# Reshaping a nanobody against a Rieske domain protein

The target is a Rieske domain-containing protein from Chloroflexota.

Target sequence: MKNPTNEFELISFEELKRRKVATFEFRSPSFGLHDIAVFWDGTNVYALENACPHLFGALSDGIVRSGEVSCPLHGAMFDLATGKCTDSYTIDTTSYGIEVREGMVWVSAPEESRA

Starting nanobody, numbered sequentially rather than by an antibody scheme: EVQLVESGGGLVQPGRSLTLSCAASGFTFEVISEGWYRQAPGKQRELVAAIEGEETDYADSVKGRFTISRDNAKNSIYLQMNSLRPEDTALYYCARGLRISPHRSPIVWGQGTQVTVSS

This is the structural model for those sequences.
């Protein structure tokens, strides 16, 4: 059984709703430090890798609309649930599992390659 | 195993130049964007420069002074830092955006090389 050690408590849901977006750091053994952007769009919570694949633009500074976020640097559009680049401007980014439990927002760490 | 190794940092006086290098080993994944970040004590990590093919982007604070470049034959990127200022003092990290699967595009970071600008 996959245990919850790959899940991380980030922020209260009430605080996320006030901020609408927040960023968090975590370190993966295989790939080092990651910045995750967590979004509240008024209905759902989402989590994506914060750096856009194209020149590392910060998605946390982007505009959220209709289930997507636009990168502020060059306008690439990403589906918040899947990380898919919906306008084909660049490659897909990474989405993370996310949920609200007992008033707190939890993210699931990405799958890791063993060396 | 993916590794990035920075070199070229050091202690220099204001107005001087340094060139940072970042070499990669163990890479078999497609590389999308590459760049340099820096983190000064007590501050958040910030993007300094990024490169993807012929496109580049720079933080406003370093435009005109820093230049990122890539040597494909050596699988390396460089940061030429001219007219260094005390506020450029930081630990400098190279980073690569990789495509490891259809759903995973992580960023790999190096260990960092220290740049200290002080008179």
């Amino acid at each position: 059984m996959k245990n919850p050690t790959n899940e991380f408590e980030l922020i209260s849901f009430e605080e996320l709703k006030r901020r609408k977006v927040a960023t968090f750091e975590f370190r993966s053994p295989s790939f080092g430090l990651h910045d995750i952007a967590v979004f509240w769009d008024g209905t759902n919570v989402y989590a994506l890798e914060n750096a856009c694949p194209h020149l590392f633009g910060a998605l946390s500074d982007g505009i959220v609309r209709s289930g997507e976020v636009s990168c502020p640097l060059h306008g690439a559009m990403f589906d918040l649930a899947t990380g898919k680049c919906t306008d084909s401007y660049t490659i897909d980014t990474t989405s993370y599992g996310i949920e609200v439990r007992e008033g707190m927002v939890w993210v699931s760490a990405p799958e890791e390659s063993r060396a | 195993e993916v590794q990035l190794v920075e070199s070229g940092g050091g202690l220099v006086q204001p107005g001087r130049s340094l060139t940072l290098s970042c070499a990669a080993s163990g890479f078999t994944f497609e590389v999308i964007s590459e760049g340099w970040y820096r983190q000064a004590p007590g501050k958040q990590r910030e993007l300094v420069a990024a490169i993807e093919g012929e496109e580049t982007d720079y933080a406003d604070s370093v435009k005109g002074r820093f230049t990122i470049s890539r040597d494909n034959a050596k699988n390396s990127i460089y940061l030429q830092m001219n007219s260094l200022r005390p506020e450029d003092t930081a630990l400098y990290y190279c980073a690569r955006g990789l495509r490891i699967s259809p759903h995973r595009s992580p960023i790999v970071w190096g260990q960092g090389t220290q740049v200290t600008v002080s008179s």

Every structure and binding outcome here is a computed prediction, and nothing has been measured.

## Trial 1: S33L

The binder's Ser33, in CDR1, hydrogen-bonds to the backbone of target Pro53 and Leu55 and rests against Phe56. The S33L variant is one to drop: it is predicted to bind far worse. No reliable bound arrangement emerges. Leucine has no hydroxyl to make those bonds and is probably too bulky to sit so near the target's backbone.

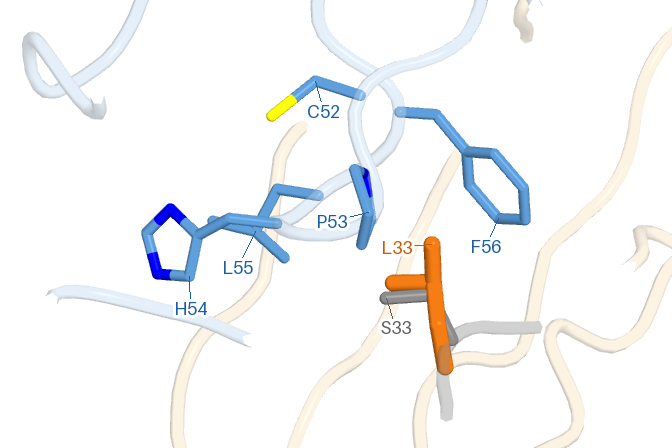
S33L, with the old side chain in gray, the new one in orange, and target Pro53, Leu55 and Phe56 in blue. In every panel, a dashed line is a polar contact in that particular model; some don't hold up in repeat predictions, and the text doesn't count them.

## Trial 2: P106W

Pro106, in the binder's CDR3, lies against target Phe31. The P106W variant's predicted affinity rises above that of the starting design, making it the best design so far. Tryptophan keeps that contact and adds target His34, Thr94, Tyr96 and Pro110, although binder Arg45 leaves target Leu33. A longer side chain apparently reaches surface that proline cannot.

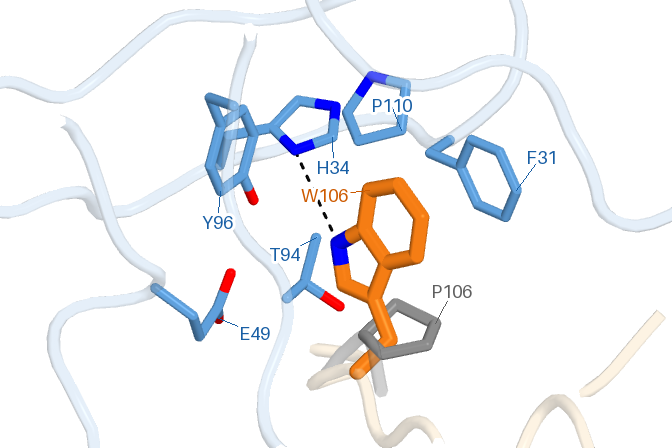
P106W among target Phe31, His34, Thr94, Tyr96 and Pro110.

## Trial 3: I51L

Ile51, in CDR2, only grazes target Leu55. Incorporating I51L is predicted to reduce affinity sharply, so isoleucine stays. Leucine makes the same faint contact, which leaves the loss unexplained. One possibility is that isoleucine's branching helps hold the loop in shape.

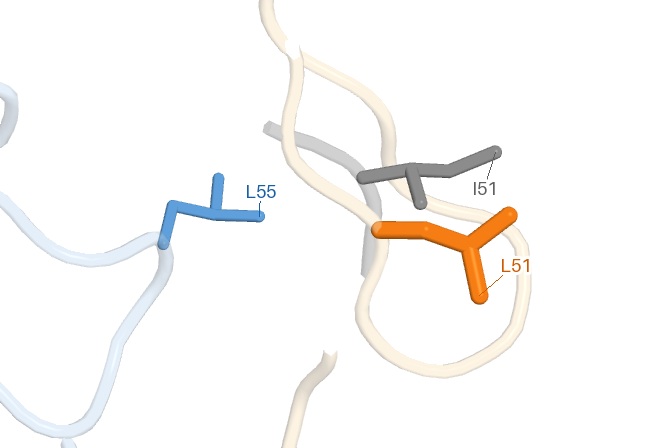
I51L beside target Leu55.

## Trial 4: E52F+P102L

Glu52, in CDR2, hydrogen-bonds to target His54 and leans on Leu55, while CDR3's Pro102 has no lasting contact. If the binder takes on E52F+P102L, its engagement with the target is expected to be badly impaired, and the pair is set aside.

Phe52 touches the same target residues without the hydrogen bond, and Leu102 finds no steady partner. Binder Val2 and Asp57 gain contacts, but Ile32 loses target Pro53, Ser33 its bond to target Leu55, and Arg45 its salt bridge to target Glu25. The aromatic ring may be unsettling its neighbors.

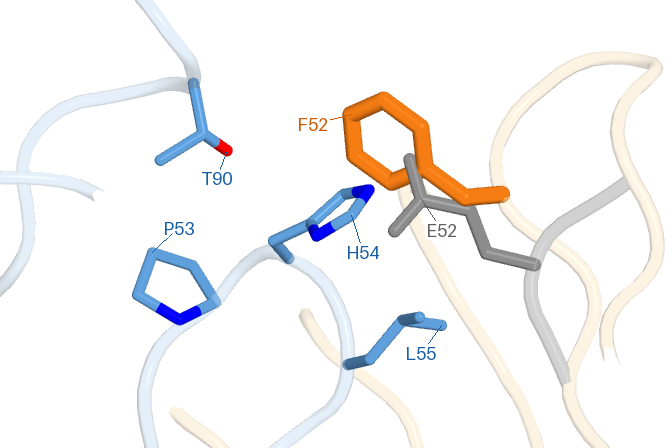
E52F near target Pro53, His54 and Leu55.

## Trial 5: E34F+E52Q

CDR1's Glu34 brushes target Phe56, and binder Glu52 meets target His54 and Leu55. Built from the best design so far, E34F+E52Q is the weaker binder in the prediction and is not kept. Phe34 remains marginal, while Gln52 preserves the hydrogen bond to target His54 and lies against His54 and Leu55. These contacts do not explain the decline, which might reflect lost charge at 52 or an awkward ring at 34.

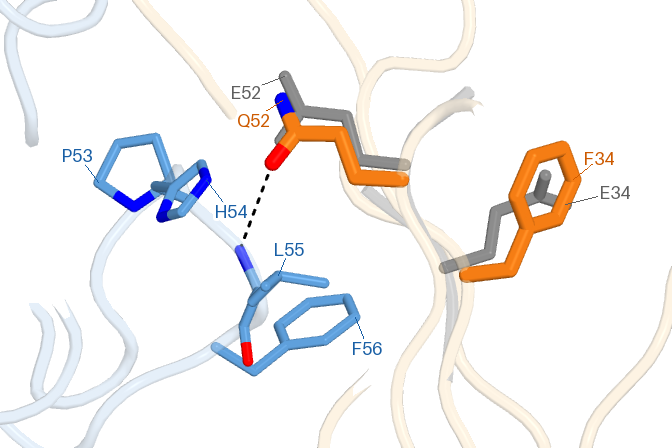
E34F+E52Q with target Pro53, His54, Leu55 and Phe56.

## Trial 6: P102L

The binder's Pro102, which has no stable partner on the target, now changes alone. The P102L variant brings no predicted gain or loss, so proline remains. Leu102 merely skims target Asp92. This tolerance points to E52F as the likely source of the damage in trial 4.

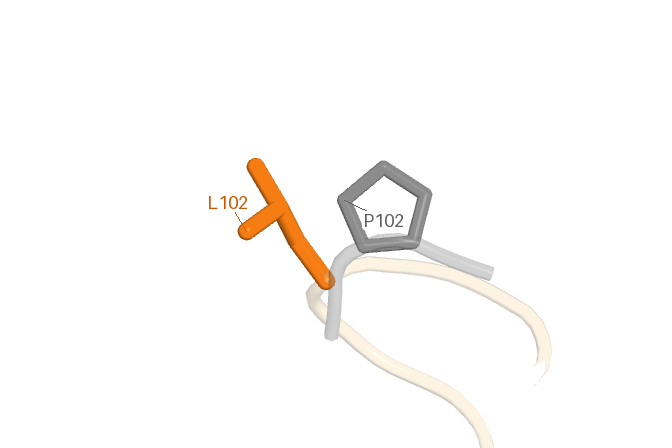
P102L, with no target residue close enough to be drawn.

## Trial 7: S33Y+R96M

Binder Ser33 bonds to the backbone of target Pro53 and Leu55, while CDR3's Arg96 just reaches target Phe56. The S33Y+R96M variant's computed affinity sinks far below that of the best design so far, and it is discarded. The binder cannot be placed with confidence. Crowding by tyrosine would fit trial 1, though the methionine may also contribute.

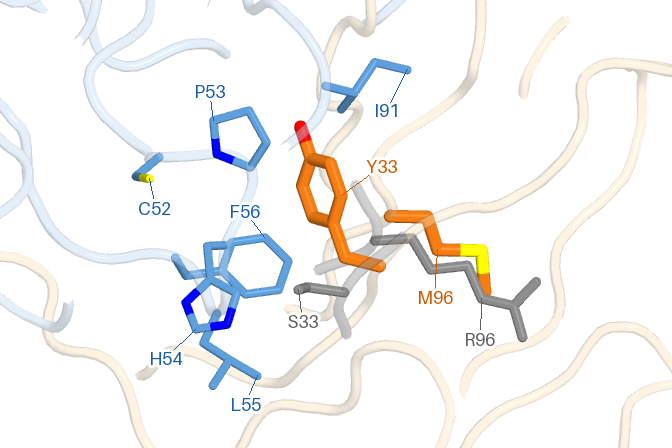
S33Y+R96M near target Pro53, Leu55, Phe56 and Ile91.

## Trial 8: S33A+E52G

These substitutions shrink binder Ser33 and Glu52, which hydrogen-bond to the target's backbone and its His54, respectively. Incorporating S33A+E52G is expected to reduce affinity, so neither is retained.

Ala33 still touches target Phe56, but the hydrogen bonds from both positions disappear. Gly52 hardly reaches target Leu55, and binder Ile32 loses target Pro53. Being small seems insufficient here without the polar groups, although the cost cannot be divided between the substitutions.

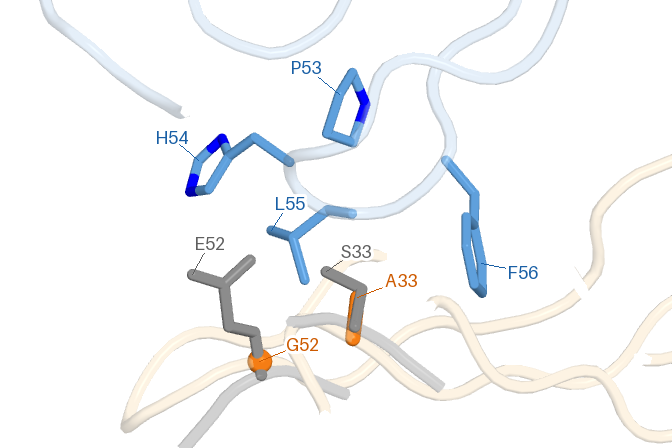
S33A+E52G beside target Pro53, His54, Leu55 and Phe56.

## Trial 9: A95V+R96I

At the base of CDR3, Ala95 sits against target Phe56, and Arg96 grazes the same ring. If the binder takes on A95V+R96I, its engagement is predicted to be preserved, and the best design so far stands.

The new residues make the same contacts as the old. Binder Tyr37 and Glu55 gain hydrogen bonds to the target's Phe56 backbone and His74, while Ile32 loses target Pro53 and Trp106 loses target His34. Gains and losses plausibly cancel.

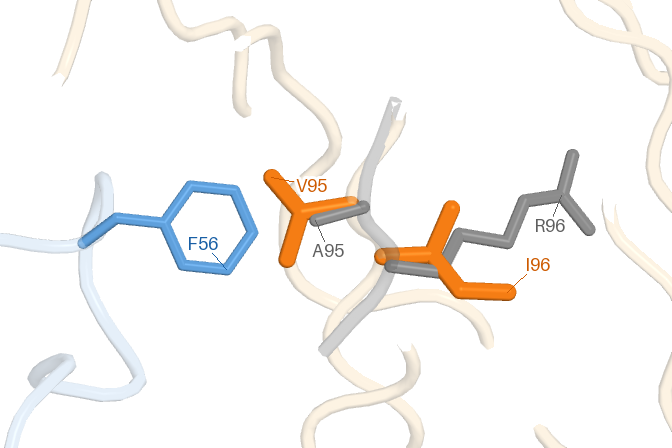
A95V+R96I next to target Phe56.

## Trial 10: E55Q

Glu55, in CDR2, hydrogen-bonds to target His54 and lies along target Leu55. The E55Q variant, made from the best design so far, is modelled as the weaker binder and is left behind. Gln55 keeps the bond but loses the leucine contact, while binder Arg45 regains target Leu33. Because glutamine is nearly the same size as glutamate, the negative charge may matter beside this histidine.

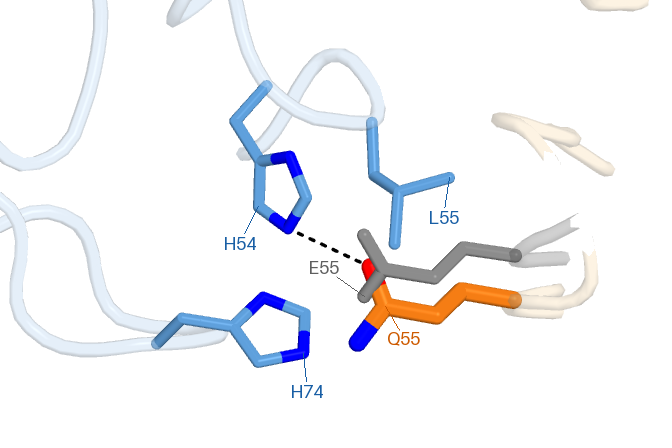
E55Q with target His54, Leu55 and His74.

## Trial 11: E55K+I107F

Binder Glu55 contacts target His54 and Leu55, and CDR3's Ile107 nestles against target Glu49 and Phe56. The E55K+I107F variant is dropped, with far worse predicted binding. There is no dependable complex to inspect. Reversing the charge at 55 could deepen the penalty seen with glutamine, and phenylalanine could overcrowd position 107, but this trial cannot separate them.

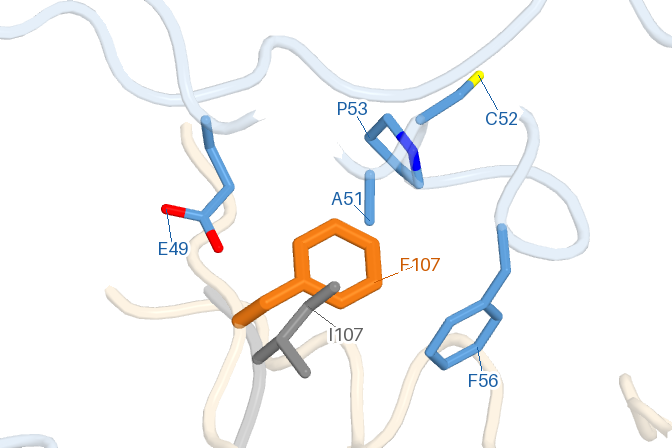
I107F near target Glu49, Ala51, Pro53 and Phe56.

## Trial 12: E34M+I107V

Binder Glu34 lies at the fringe of target Phe56, while binder Ile107 touches both that ring and target Glu49. The E34M+I107V variant's predicted affinity climbs above that of the best design so far, and both substitutions carry forward.

Met34 stays peripheral. Val107 gives up target Phe56 but keeps Glu49 and adds a hydrogen bond to it through its own backbone. Binder Glu55 also gains a bond to target His74. The smaller valine may let CDR3 settle closer, though methionine could be helping indirectly.

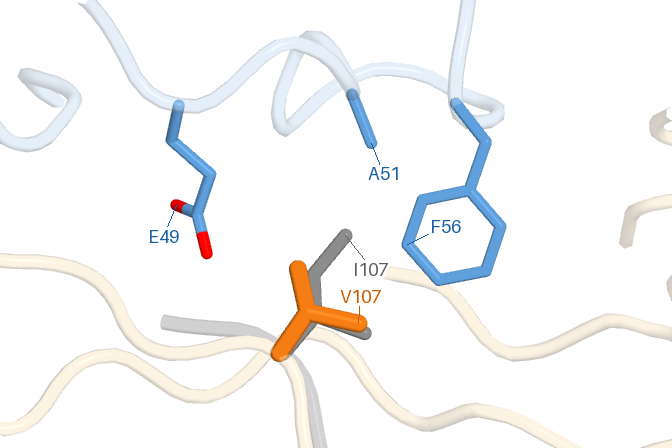
I107V beside target Glu49, Ala51 and Phe56.

## Trial 13: D57E

Asp57, in CDR2, makes glancing contact with target Leu55 and Leu73. Incorporating D57E is predicted to leave affinity about the same, so aspartate stays. The longer Glu57 presses on both leucines, but binder Glu55 loses its hold on target His54, Leu55 and His74. One acidic residue seems to gain at its neighbor's expense.

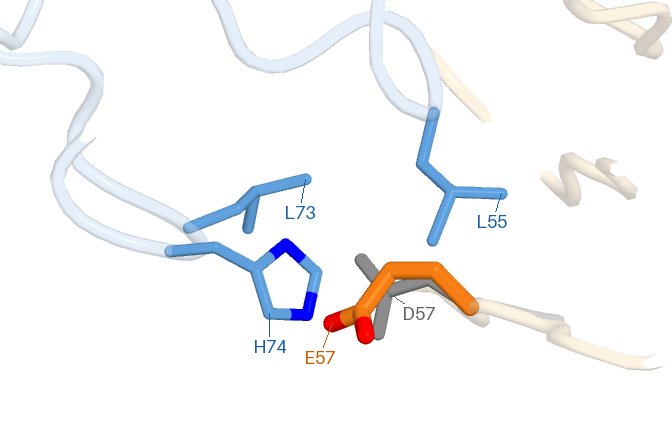
D57E with target Leu55, Leu73 and His74.

## Trial 14: I32Y

CDR1's Ile32 rests on target Pro53 and Ile91. If the binder takes on I32Y, its engagement is expected to be severely impaired, and the substitution is rejected. Tyr32 holds no consistent contact, although binder Val107 picks up target Phe56. This nonpolar patch probably suits a compact aliphatic side chain better than a long ring with a polar tip.

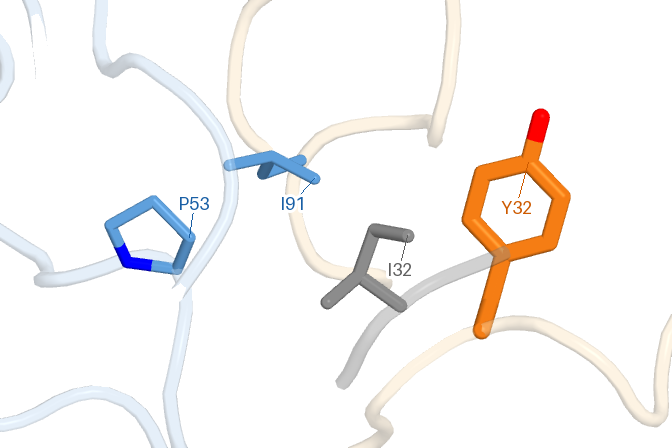
I32Y near target Pro53 and Ile91.

## Trial 15: S33Y+D57M

Binder Ser33 still bonds to the target backbone at Pro53 and Leu55, and binder Asp57 skims target Leu55 and Leu73. Built from the best design so far, S33Y+D57M is predicted to be much the weaker binder and goes no further. No convincing placement is found. Methionine's role is unknown, but the same result in trials 1 and 7 suggests that position 33 has no room for bulk.

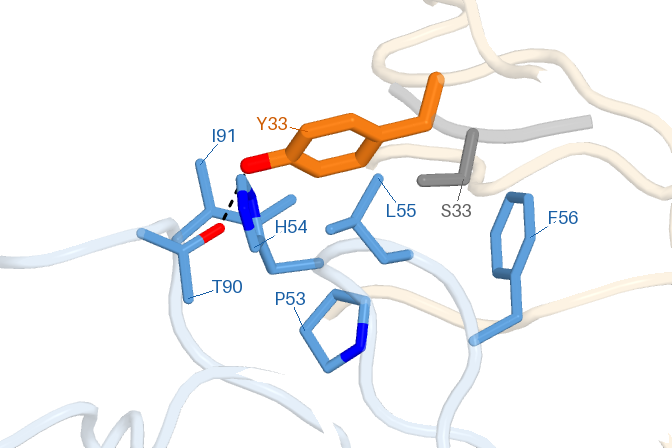
S33Y among target Pro53, His54, Leu55, Phe56 and Ile91.

## Trial 16: H103Y+W106K

In CDR3, His103 hydrogen-bonds to target Asp92, while Trp106 now lies against target Phe31 and bonds to its backbone. The H103Y+W106K variant shows no real gain or loss in computed binding and is not adopted.

Tyr103 makes a backbone-to-backbone bond with target Asp92. Lys106 touches target Phe31 and Thr94 and forms a salt bridge with Glu49. Lysine's long stem and charged tip may stand in for tryptophan, unless the two substitutions simply offset each other.

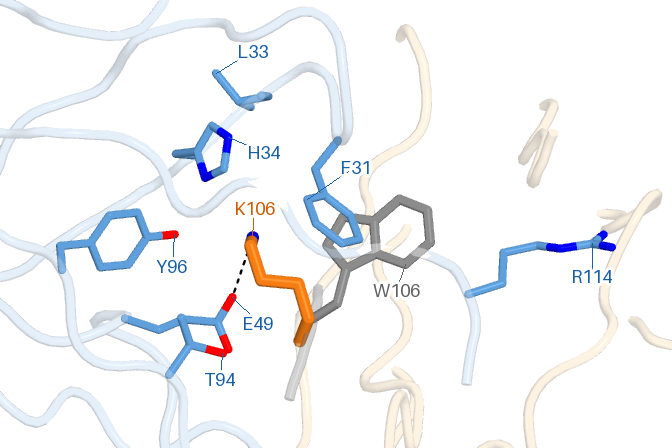
W106K with target Phe31, His34, Glu49 and Thr94.

## Trial 17: R104P+W106K

CDR3's Arg104 forms a salt bridge with target Glu112, and binder Trp106 engages target Phe31. The R104P+W106K variant's modelled affinity rises above that of the best design so far, and the pair is kept.

Pro104 trades the salt bridge for close contact with target Asp92, Thr93 and Thr94. Lys106 bonds to the backbone of target Phe31 and Leu33 and lies against Phe31 and His34. Binder Pro102 and His103 also reach target Phe31, with His103 adding target Thr94. Proline may stiffen the loop in a shape that fits this surface. The contrast with trial 16 supports that idea, but R104P is not tested alone.

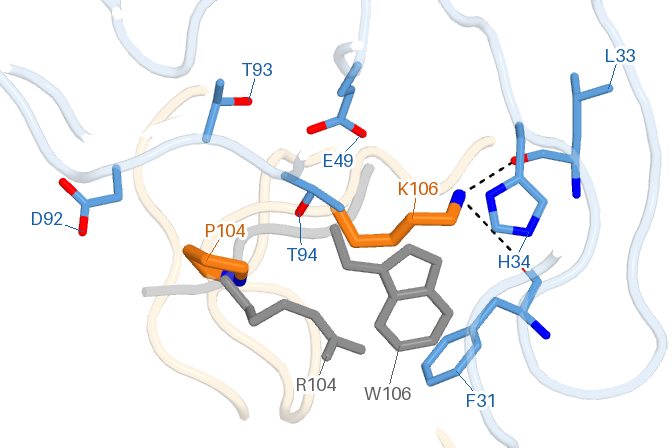
R104P+W106K among target Phe31, Leu33, His34, Asp92, Thr93 and Thr94.

## Trial 18: I32W+E55F

Binder Ile32 covers target Pro53 and Ile91, while binder Glu55 bonds to target His54 and touches Leu55. Incorporating I32W+E55F is predicted to reduce affinity greatly, so both original residues remain. The variant has no trustworthy bound structure. Excess bulk at 32 and loss of the acid at 55 are both plausible causes, given trials 14 and 10.

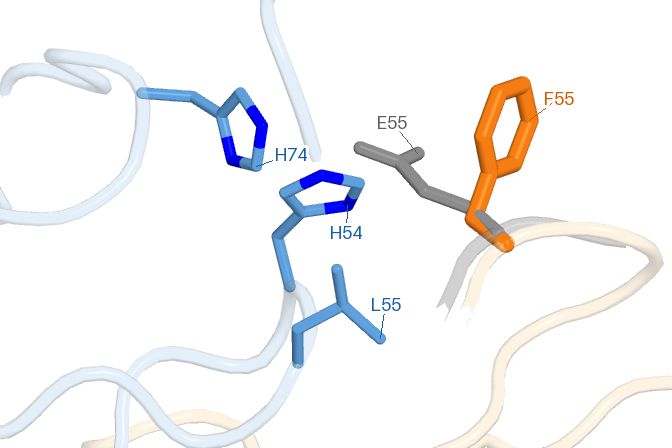
E55F, with the variant laid onto the earlier design's pose, beside target His54, Leu55 and His74.

## The final design

The overall best is the design from trial 17. Relative to the start it carries E34M+R104P+P106K+I107V, and it is predicted to bind far better, with a confidently modelled interface.

Final sequence: EVQLVESGGGLVQPGRSLTLSCAASGFTFEVISMGWYRQAPGKQRELVAAIEGEETDYADSVKGRFTISRDNAKNSIYLQMNSLRPEDTALYYCARGLRISPHPSKVVWGQGTQVTVSS

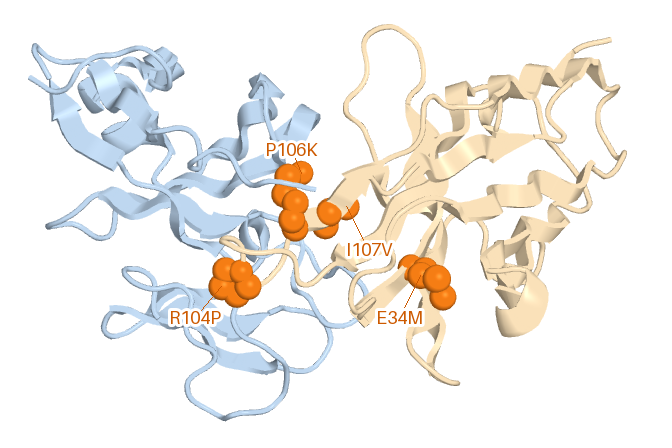
The whole final complex, with the target in pale blue, the binder in pale orange, and side chains that differ from the start as orange spheres.

## What this target wants from a binder

Around the target loop from Pro53 to Phe56, the predictions favor keeping the binder's original chemistry. That means serine at 33 to bond with the target backbone, a compact hydrophobe at 32 against target Pro53 and Ile91, and glutamates at 52 and 55 beside target His54 and Leu55. Binder Tyr37, Leu47, Ala95 and Val107 supply a largely nonpolar surround for target Phe56. Binder Ile51 is also favored, despite making little contact.

The predicted gains all involve CDR3. They favor a long side chain at 106, tryptophan or lysine, that can lie against target Phe31 and donate a hydrogen bond to nearby backbone. They also favor proline at 104, against target Asp92 to Thr94, and valine at 107, whose backbone bonds to target Glu49. The proline's support comes only alongside Lys106, and the valine's only alongside Met34.

The predictions argue against bulky residues at binder position 33, aromatic rings at 32 or 52, and removing or reversing the charge at 55. They favor leaving those CDR1 and CDR2 contacts intact while fitting CDR3 more closely to the target.